A protein surface that mixes acidic side chains with exposed aromatic rings poses a double chemical problem. A partner must compensate the carboxylates for any water it displaces, while fitting closely enough to bury the rings. The target here, a TIGR03083 family protein from Geodermatophilaceae, offered such a surface to a helical minibinder of 69 residues.

The target sequence: MELDDYLPVLQKANARFADVAAEAVLARGWETPVPGCPGWTLADLVWHLAEVQHFWTWVVRTRASDPGAYAEPVRRPDDELLGFGLAQSAELETVLDGADPAERVWTWAPRQDVGFVLRRQAMEAVVHTVDAEQVLGDVRPVPTGVGLDGLDEWLEVMVPGALPEGPPEGAHPVVLHAVDAGVDRVLFPGSRPAPIARLTGTAGDLLLAVWRRVPLEVLTVDGDGFQAAAMIDLVRLE

The starting binder: DFERLFRRLLRRFDDDRRNRRFFDRFRRFFGYFYRWFRSFYNWYLRRNGGKLMSERSLYLFVKFRFSFI

The predicted pose of the binder on its target:
């Protein structure tokens, strides 16, 4: 994906999240469990996304060099959560639209600019939209381009972040084949000469599988599926 | 003192209802989070001349690094 693609993706994900969350509240209620976020209710999910977007809005707006001055918002009552979330999504979209992506801001990653925030927040909104869709029971496919870029983000950002000292000795390569994009990606590509497994699916389903939103069984598994799951679990940040 | 810092960090997350679920959900993974944080702590100190960020900044760093959970 190109840099100009992230804001439309974020906007589309935020709009879908808001619509699906509102429908899920009416159909299921605030206390309904979120399958993709075990231990969370729908209320927790809506509050979480709003708080995350509130934080990154502050980072971009102030050009923060450190998170320590951030004032955490007080969690809103359930009947205010949808309105608060819509407001935070609108604020985030506004500050990201008005910012230079090359501008330096604090992030928790080696990349310290607005462009990092833009990509990370687009992908966070996409995955949490799937979380809301799973509550409602109306899951839409993640588009090929979004899925592949999100998979690349997971490989480039989440893998090194989870393993500051690199993969453990004996880690196995796992091939991730995006059939709709016609490309391979490789988890732990240098750890051994031969991969332990090849996981085939759409780029969207590969993205959701590495984020543990769907079971590996939604993919075609060639080789050792248990070891493939174990390798992905080394990267799990939850 | 790493152990004292780690316990204070977990207490902040335990006091937040959502972060309490994070802690409880990963009780089986407590060893993973401990090992990750120890690796991160040592890595960060090596890169920053033996200086860690403030405890509040560290709390917010961890909170928003794991925000996609």
């Amino acid at each position: 994906m190109e840099l100009d693609d992230y804001l439309p993706v974020l906007q589309k994900a935020n709009a879908r999240f808001a619509d699906v969350a509102a429908e899920a509240v009416l159909a299921r209620g605030w206390e309904t469990p979120v399958p993709g976020c075990p231990g969370w209710t729908l209320a927790d999910l809506v509050w979480h996304l709003a708080e995350v977007q509130h934080f990154w809005t502050w980072v971009v707006r102030t050009r923060a060099s450190d998170p320590g001055a951030y004032a955490e918002p007080v969690r809103r009552p359930d009947d205010e959560l949808l309105g608060f979330g819509l407001a935070q999504s609108a604020e985030l979209e506004t500050v990201l639209d008005g910012a230079d992506p090359a501008e330096r801001v604090w992030t928790w990653a080696p990349r310290q600019d607005v462009g990092f925030v833009l990509r990370r927040q687009a992908m966070e909104a996409v995955v949490h939209t799937v979380d809301a869709e799973q509550v409602l029971g109306d899951v839409r496919p993640v588009p090929t381009g979004v899925g592949l870029d999100g998979l690349d983000e997971w490989l480039e950002v989440m893998v090194p972040g989870a393993l500051p000292e690199g993969p453990p000795e004996g880690a196995h390569p796992v091939v991730l084949h995006a059939v709709d994009a016609g490309v391979d990606r490789v988890l732990f590509p240098g750890s051994r000469p031969a991969p332990i497994a090849r996981l085939t699916g759409t780029a969207g389903d590969l993205l959701l599988a590495v984020w543990r939103r769907v079971p590996l069984e939604v993919l075609t598994v060639d080789g050792d599926g248990f070891q493939a799951a174990a390798m992905i679990d080394l990267v799990r940040l939850e | 003192d790493f152990e004292r810092l780690f316990r204070r960090l977990l207490r902040r997350f335990d006091d937040d209802r959502r972060n309490r679920r994070f802690f409880d959900r990963f009780r089986r993974f407590f060893g993973y989070f401990y090992r990750w944080f120890r690796s991160f702590y040592n890595w960060y100190l090596r890169r920053n001349g033996g200086k860690l960020m403030s405890e509040r900044s560290l709390y917010l760093f961890v909170k928003f690094r794991f925000s996609f959970i």

All structures and binding effects described here were computed, and none was measured. Mutations were always made in the binder, and each design was compared with the baseline, the best design up to that point.

The predicted outcome of Y59H/K63P for engagement of the target was a large loss. In the binder's fourth helix, Tyr59 had hydrogen-bonded to target Glu72, and Lys63 had formed salt bridges with target Glu51 and Glu72. The variant could not be placed reliably. Proline lacks both a charge and a backbone NH, so it may have disturbed the helix as well as the ion pairs.

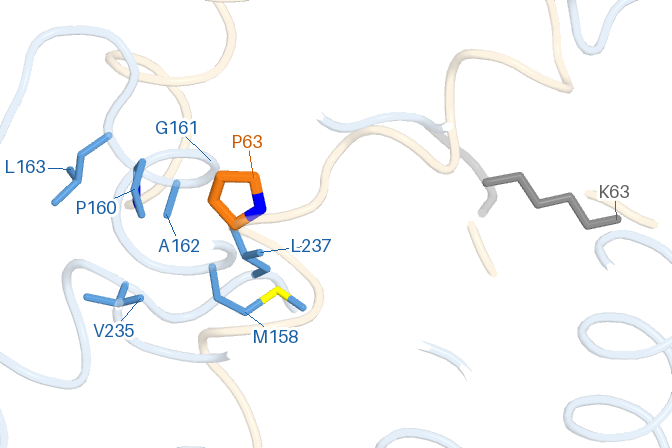
K63P, with the variant laid onto the earlier pose, showing the old side chain in gray, the new in orange, and target residues including Met158, Gly161 and Leu237 in blue. In every panel, a dashed line is a polar contact in that particular model; the text counts only contacts that most of the models share.

Had R18Y/F29Y/I69L been adopted, the target was expected to be held about equally tightly. Binder residue 18 traded a salt bridge with target Glu51 for packing against Trp40, Trp47 and His48. Binder Tyr29 reached target Glu238, while Leu69 let go of it and Tyr32 lost target Arg236. Gains and losses may have cancelled, and the starting binder remained the baseline.

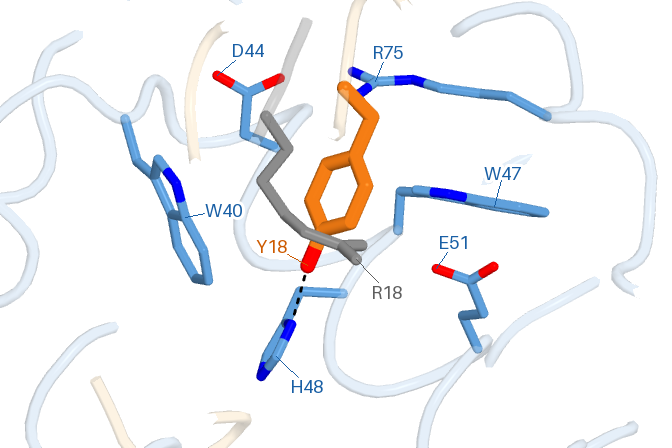
R18Y beside target Trp40, Trp47, His48 and Glu51.

The R21Y/F64Y/F68V variant showed improved predicted binding and became the baseline. Where binder Arg21 had only grazed the surface, Tyr21 lay against target Trp40, Asp44, Trp47 and His48. The new tyrosines each hydrogen-bonded to target Glu51, illustrating how a phenol can combine ring packing with donation to a carboxylate. Binder Val68 kept the nonpolar neighbours of Phe68, left target Glu124 and gained a backbone hydrogen bond to target Arg120. No single mutation could be credited.

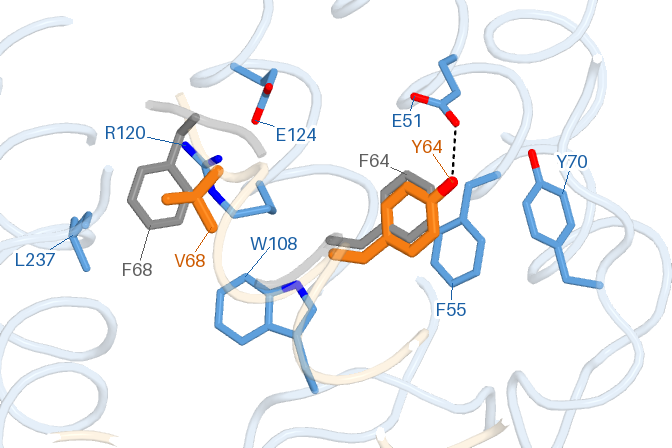
F68V and F64Y among target Glu51, Phe55, Tyr70, Trp108 and Arg120.

Under R18N/R28S/S57L, computed affinity went down. Binder Asn18 bonded to the target backbone at Pro73 and Arg75 but lacked arginine's salt bridge to Glu72. Binder Ser28 no longer reached the backbone of target Pro38, and Leu57 rested on target Asp66 without serine's hydrogen bond. Covering a carboxylate without offering it a donor may have contributed to the cost.

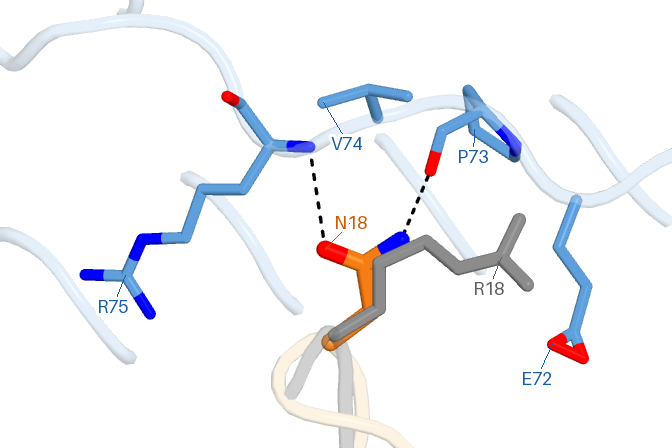
R18N near target Glu72, Pro73, Val74 and Arg75.

After Y59K/S67Y/I69Q, the modelled affinity was much lower. Binder Lys59 formed a salt bridge with target Glu72 but gave up the ring's packing there. Tyr67 put bulk where the binder had carried a small serine, and gained only a backbone hydrogen bond to target His48. At the binder's C-terminus, Gln69 lost target Val127, His128 and Arg213. The new ion pair apparently could not offset the other changes.

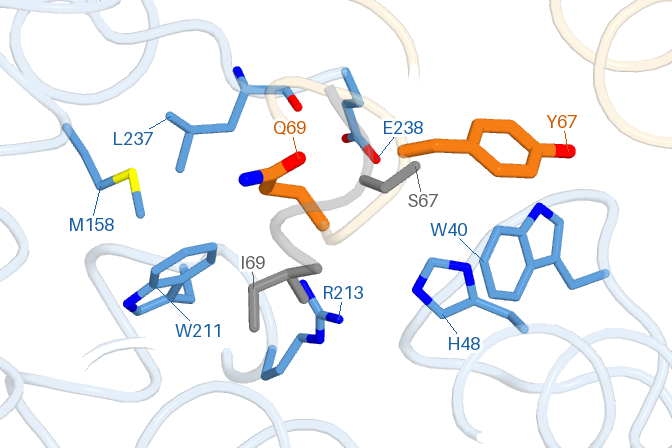
I69Q and S67Y with target His48, Trp211, Arg213 and Leu237.

The N19Q/F61W/S67E variant was one to drop, as it was predicted to bind worse. Binder residue 19 had little contact before or after, and Trp61 kept target Trp106 and Trp108 while adding a hydrogen bond to the latter's backbone. Binder Glu67, however, sat close to target Glu51. Repulsion between these acids was a plausible cause, alongside binder Tyr21 losing target Trp47 and His48.

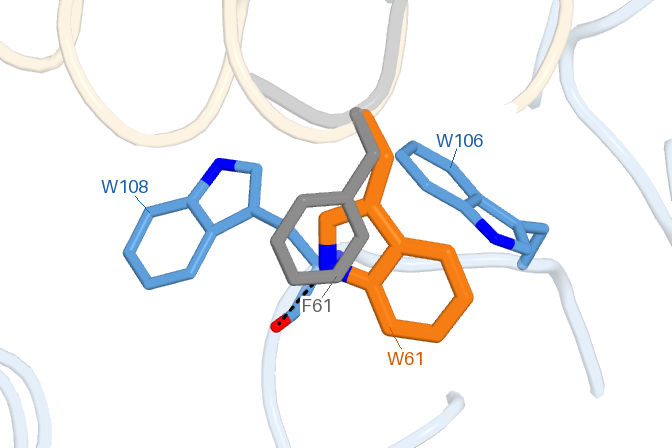
F61W against target Trp106 and Trp108.

The computed outcome of D16E/K63R was a loss of binding. Binder Glu16 no longer sat near the like charge of target Glu72, and Arg63 preserved the salt bridges to target Glu51 and Glu72, so the local contacts did not explain the result. Farther away, binder Tyr21 again lost target Trp47 and His48. Conserving charge had not conserved the whole interface.

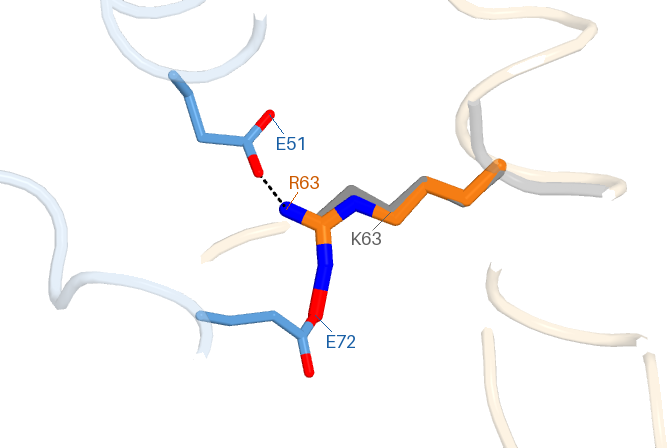
K63R with target Glu51 and Glu72.

With Y21N/R25E/R56I in place, the target was expected to be held more weakly. Binder Asn21 found hydrogen bonds to target Gly39 and Asp44 but covered less of the aromatic patch, and Glu25 only skimmed target Pro38 and Glu238. Binder Ile56, with no side-chain donor, could not replace arginine's bonds to the target backbone at Gly68 and Tyr70.

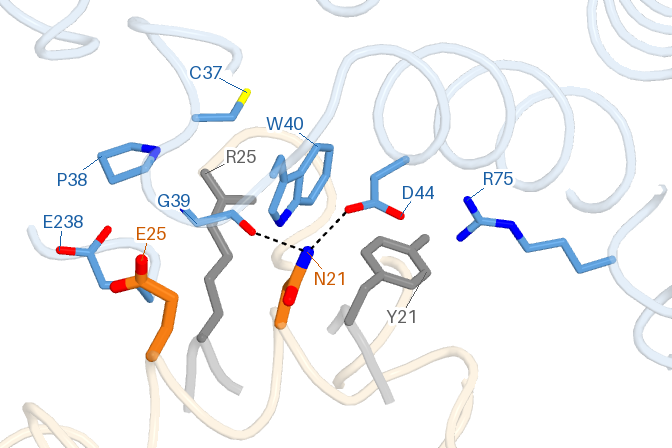
Y21N and R25E near target Pro38, Gly39, Trp40, Asp44 and Glu238.

The Y32W/Y64F variant showed essentially unchanged predicted binding and was not carried forward. Binder Trp32 still leaned on target Arg236, though without the hydrogen bond. Binder Phe64 lost the bond to target Glu51 but retained its packing against Phe55 and Tyr70 and its backbone bond to Trp108. This suggested that the rings mattered more than their hydroxyls.

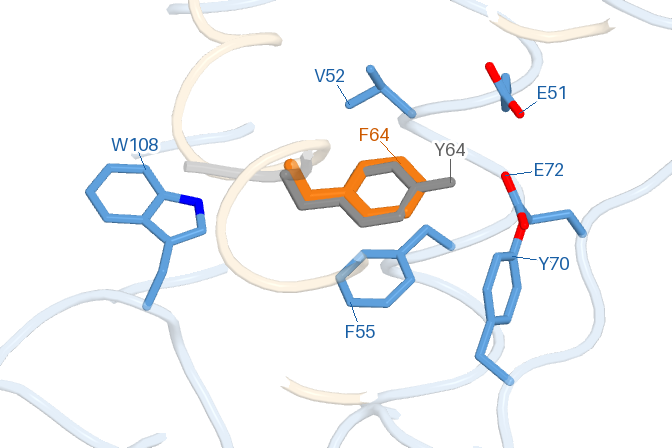
Y64F among target Glu51, Phe55, Tyr70 and Trp108.

Under K63N/R65W/V68S, modelled affinity fell steeply. Short, neutral Asn63 cost the binder its salt bridges to target Glu51 and Glu72, and Ser68 hardly engaged target Trp108, Met158 and Trp211, which valine had covered. Binder Trp65 spread onto target Met158, Ala162 and Leu237, but its own effect could not be separated from these losses.

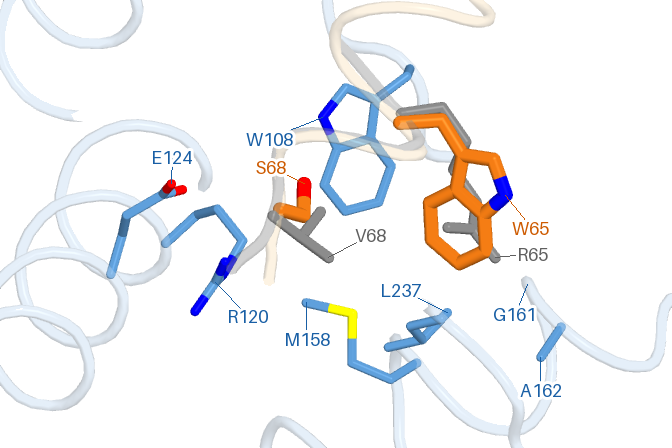
R65W and V68S beside target Trp108, Met158, Gly161 and Leu237.

After R65E/F66V, the predicted affinity was far lower, and the binder shifted on the target. Binder Arg65 had lain against target Trp108 and bonded to the backbone of Gly161. Its replacement hydrogen-bonded to target Trp56 and Trp108 and paired with Arg120, but also approached the like charge of target Glu124. Binder Val66 settled on target Leu237. The new bonds seemingly did not repay the repulsion and displacement.

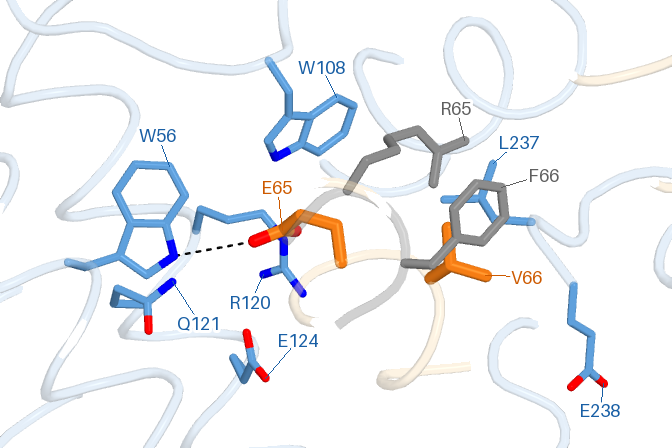
R65E and F66V with target Trp56, Trp108, Arg120, Glu124 and Leu237.

The F61Y/Y64D/I69W variant was dropped, with far worse computed binding. No dependable bound arrangement emerged, leaving only the old contacts to reason from. Binder Phe61 had met target Trp106 and Trp108, Tyr64 had met target Phe55 and Tyr70, and Ile69 had nestled by target Val127 and Trp211. Replacing a ring with an acid near target Glu51 was a likely liability, although the added bulk elsewhere may also have mattered.

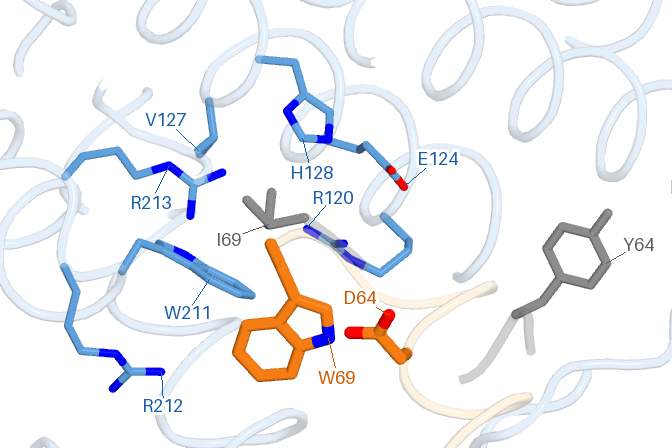
I69W and Y64D, with target Arg120, Glu124, His128 and Trp211 among the residues drawn.

The predicted outcome of R18L/Y59E/K63R was a large loss of binding. Binder Arg18 and Tyr59 had engaged target Glu72, whereas Leu18 and Glu59 made no lasting contact. Binder Arg63 kept its salt bridges and Arg12 gained one to target Glu72, yet these did not suffice. Exchanging donors for a hydrocarbon and an acid probably suited this acidic region poorly.

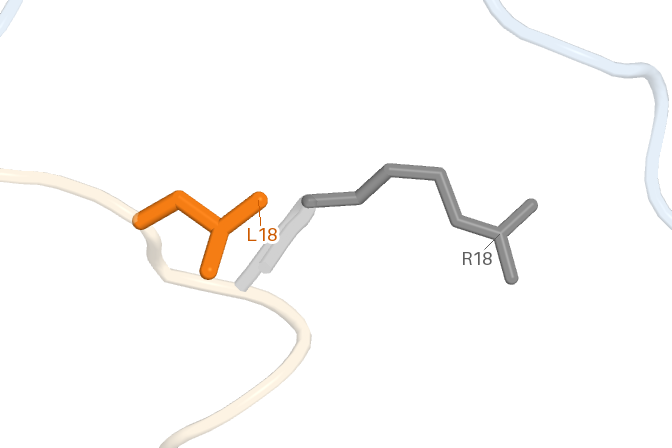
R18L, with the old binder laid onto the new pose and no target residue close enough to be drawn.

Had R25M/I69R been adopted, the target was expected to be held more weakly. Binder Met25 kept target Glu238 but lost Trp40. Binder Arg69 left target Val127, His128 and Trp211 for Cys37, Pro38, Trp40 and a salt bridge with Glu238. An ion pair must pay for shedding water, and this one may have been worth less than the packing it replaced.

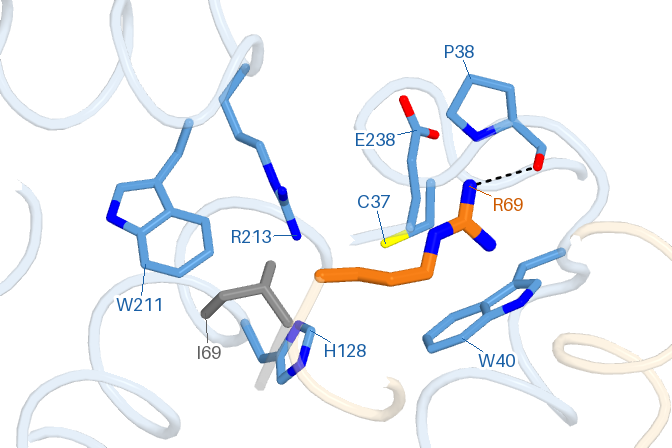
I69R among target Cys37, Pro38, Trp40, Arg213 and Glu238.

The L9I/Y21R/R65F variant showed improved binding in the predictions and became the baseline. The binder's restored Arg21, peripheral at the start, now lay on target Trp40 and His48, hydrogen-bonded to His48 and formed a salt bridge with Glu51. Binder Phe65 surrendered the hydrogen bond to target Gly161 but kept its packing there and on Trp108, and added Leu237. Binder residue 9 stayed off the interface. A cation by an acid and a ring on a nonpolar patch were both reasonable matches, though neither was tested alone.

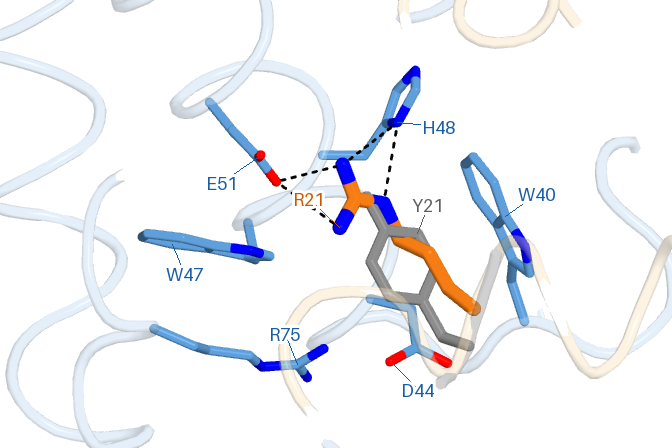
Y21R beside target Trp40, Asp44, Trp47, His48 and Glu51.

Under R18N/L52M, computed affinity went up, and both mutations joined the baseline. Binder Asn18 gave up arginine's contacts with target Glu72 and merely brushed Pro73, Val74 and Arg75, while binder loop residue 52 had no steady contact in either form. The contacts did not explain the gain. R18N had earlier appeared in a losing design, with different companions and a different baseline, so that loss had been no verdict on the mutation itself.

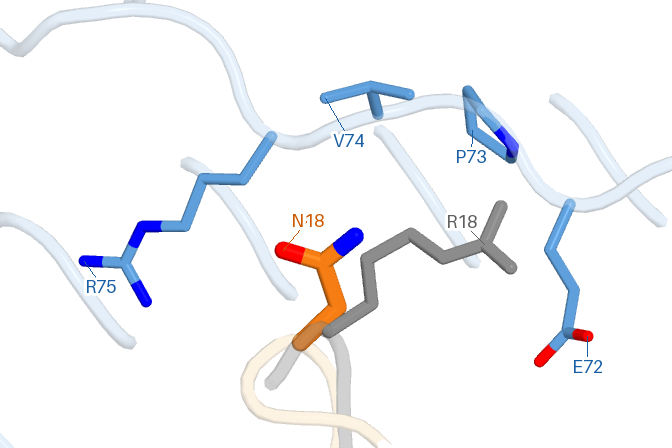
R18N alongside target Glu72, Pro73, Val74 and Arg75.

After F61G/Y64I, the modelled affinity was much lower. Binder Gly61 had no side chain to lay on target Trp106 and Trp108, and glycine also tends to loosen helices. Binder Ile64 still touched target Phe55 but lost Tyr70 and the hydrogen bonds to Glu51 and Trp108. The binder moved, and its Arg21 lost target His48 and Glu51, suggesting that one or both rings had anchored the pose.

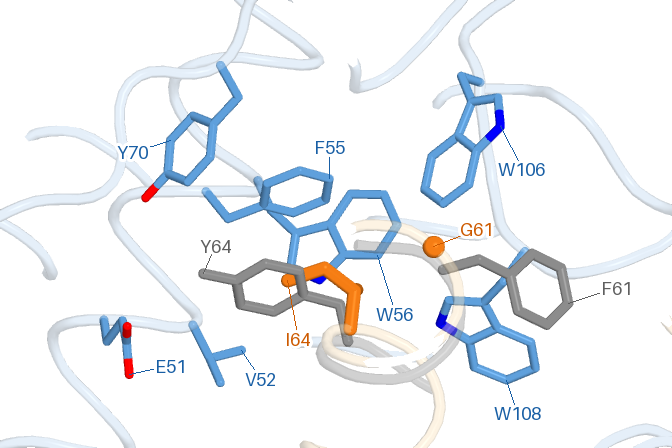
Y64I and F61G with target Phe55, Trp56, Tyr70, Trp106 and Trp108.

The R21K/K63I/S67R variant was one to discard, with far worse predicted binding. Binder Lys21 paired with target Asp44 instead of Glu51 and left Trp40 and His48, while binder Ile63 could form no salt bridge. Binder Arg67 did pair with target Glu51, but supplying positive charge from another position apparently did not substitute for the earlier arrangement.

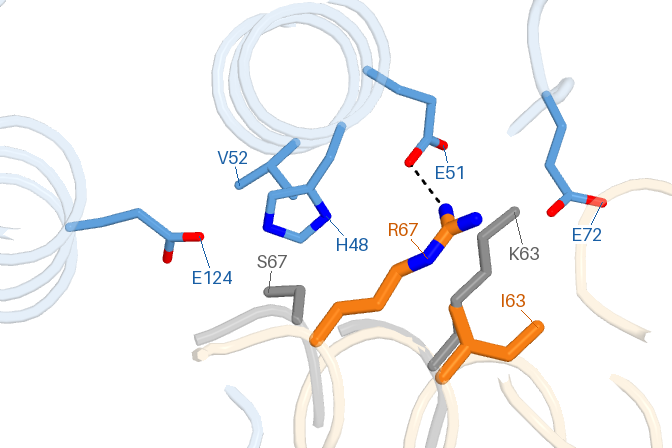
S67R and K63I near target His48, Glu51, Glu72 and Glu124.

The best design overall was the one produced by R18N/L52M. It differed from the start by L9I/R18N/L52M/F64Y/R65F/F68V and was predicted to bind far better, with a confidently modelled interface.

Its sequence: DFERLFRRILRRFDDDRNNRRFFDRFRRFFGYFYRWFRSFYNWYLRRNGGKMMSERSLYLFVKYFFSVI

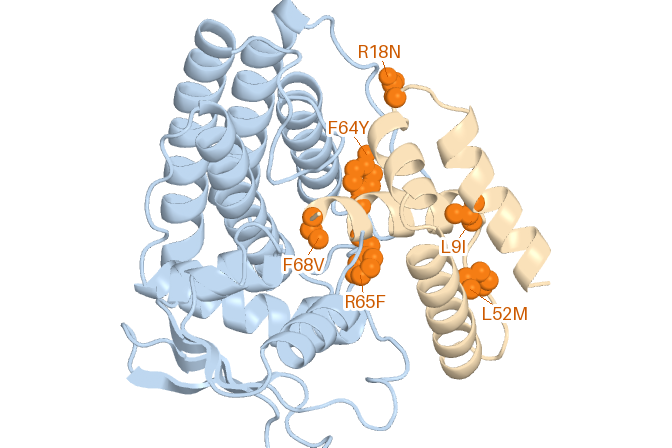
The whole final complex, with the target in pale blue, the binder in pale orange and the side chains that differ from the start as orange spheres.

Taken together, the predictions favored a binder whose fourth helix carried the interface, although the grouped mutations left each position's role an inference. For the target's acidic Glu51 and Glu72, they favored binder Lys63 and Tyr59, supported by Arg21 from the second helix. Binder Arg56 and Ser57 supplied donors to the target loop from Asp66 to Tyr70. For the target's aromatic surface at Phe55, Tyr70, Trp106 and Trp108, they favored binder rings: phenylalanine at 61 and 65, and tyrosine or phenylalanine at 64. Near its C-terminus, the binder did best with a small serine at 67, nonpolar valine at 68, and isoleucine or leucine at 69.

The predictions disfavored designs with acids at binder positions 59, 64, 65 or 67, any tested replacement of Lys63, loss of the rings at 61 and 64, bulk at 67, or polar side chains at 68 and 69. Even with a new salt bridge, designs that gave up established packing repeatedly fared worse.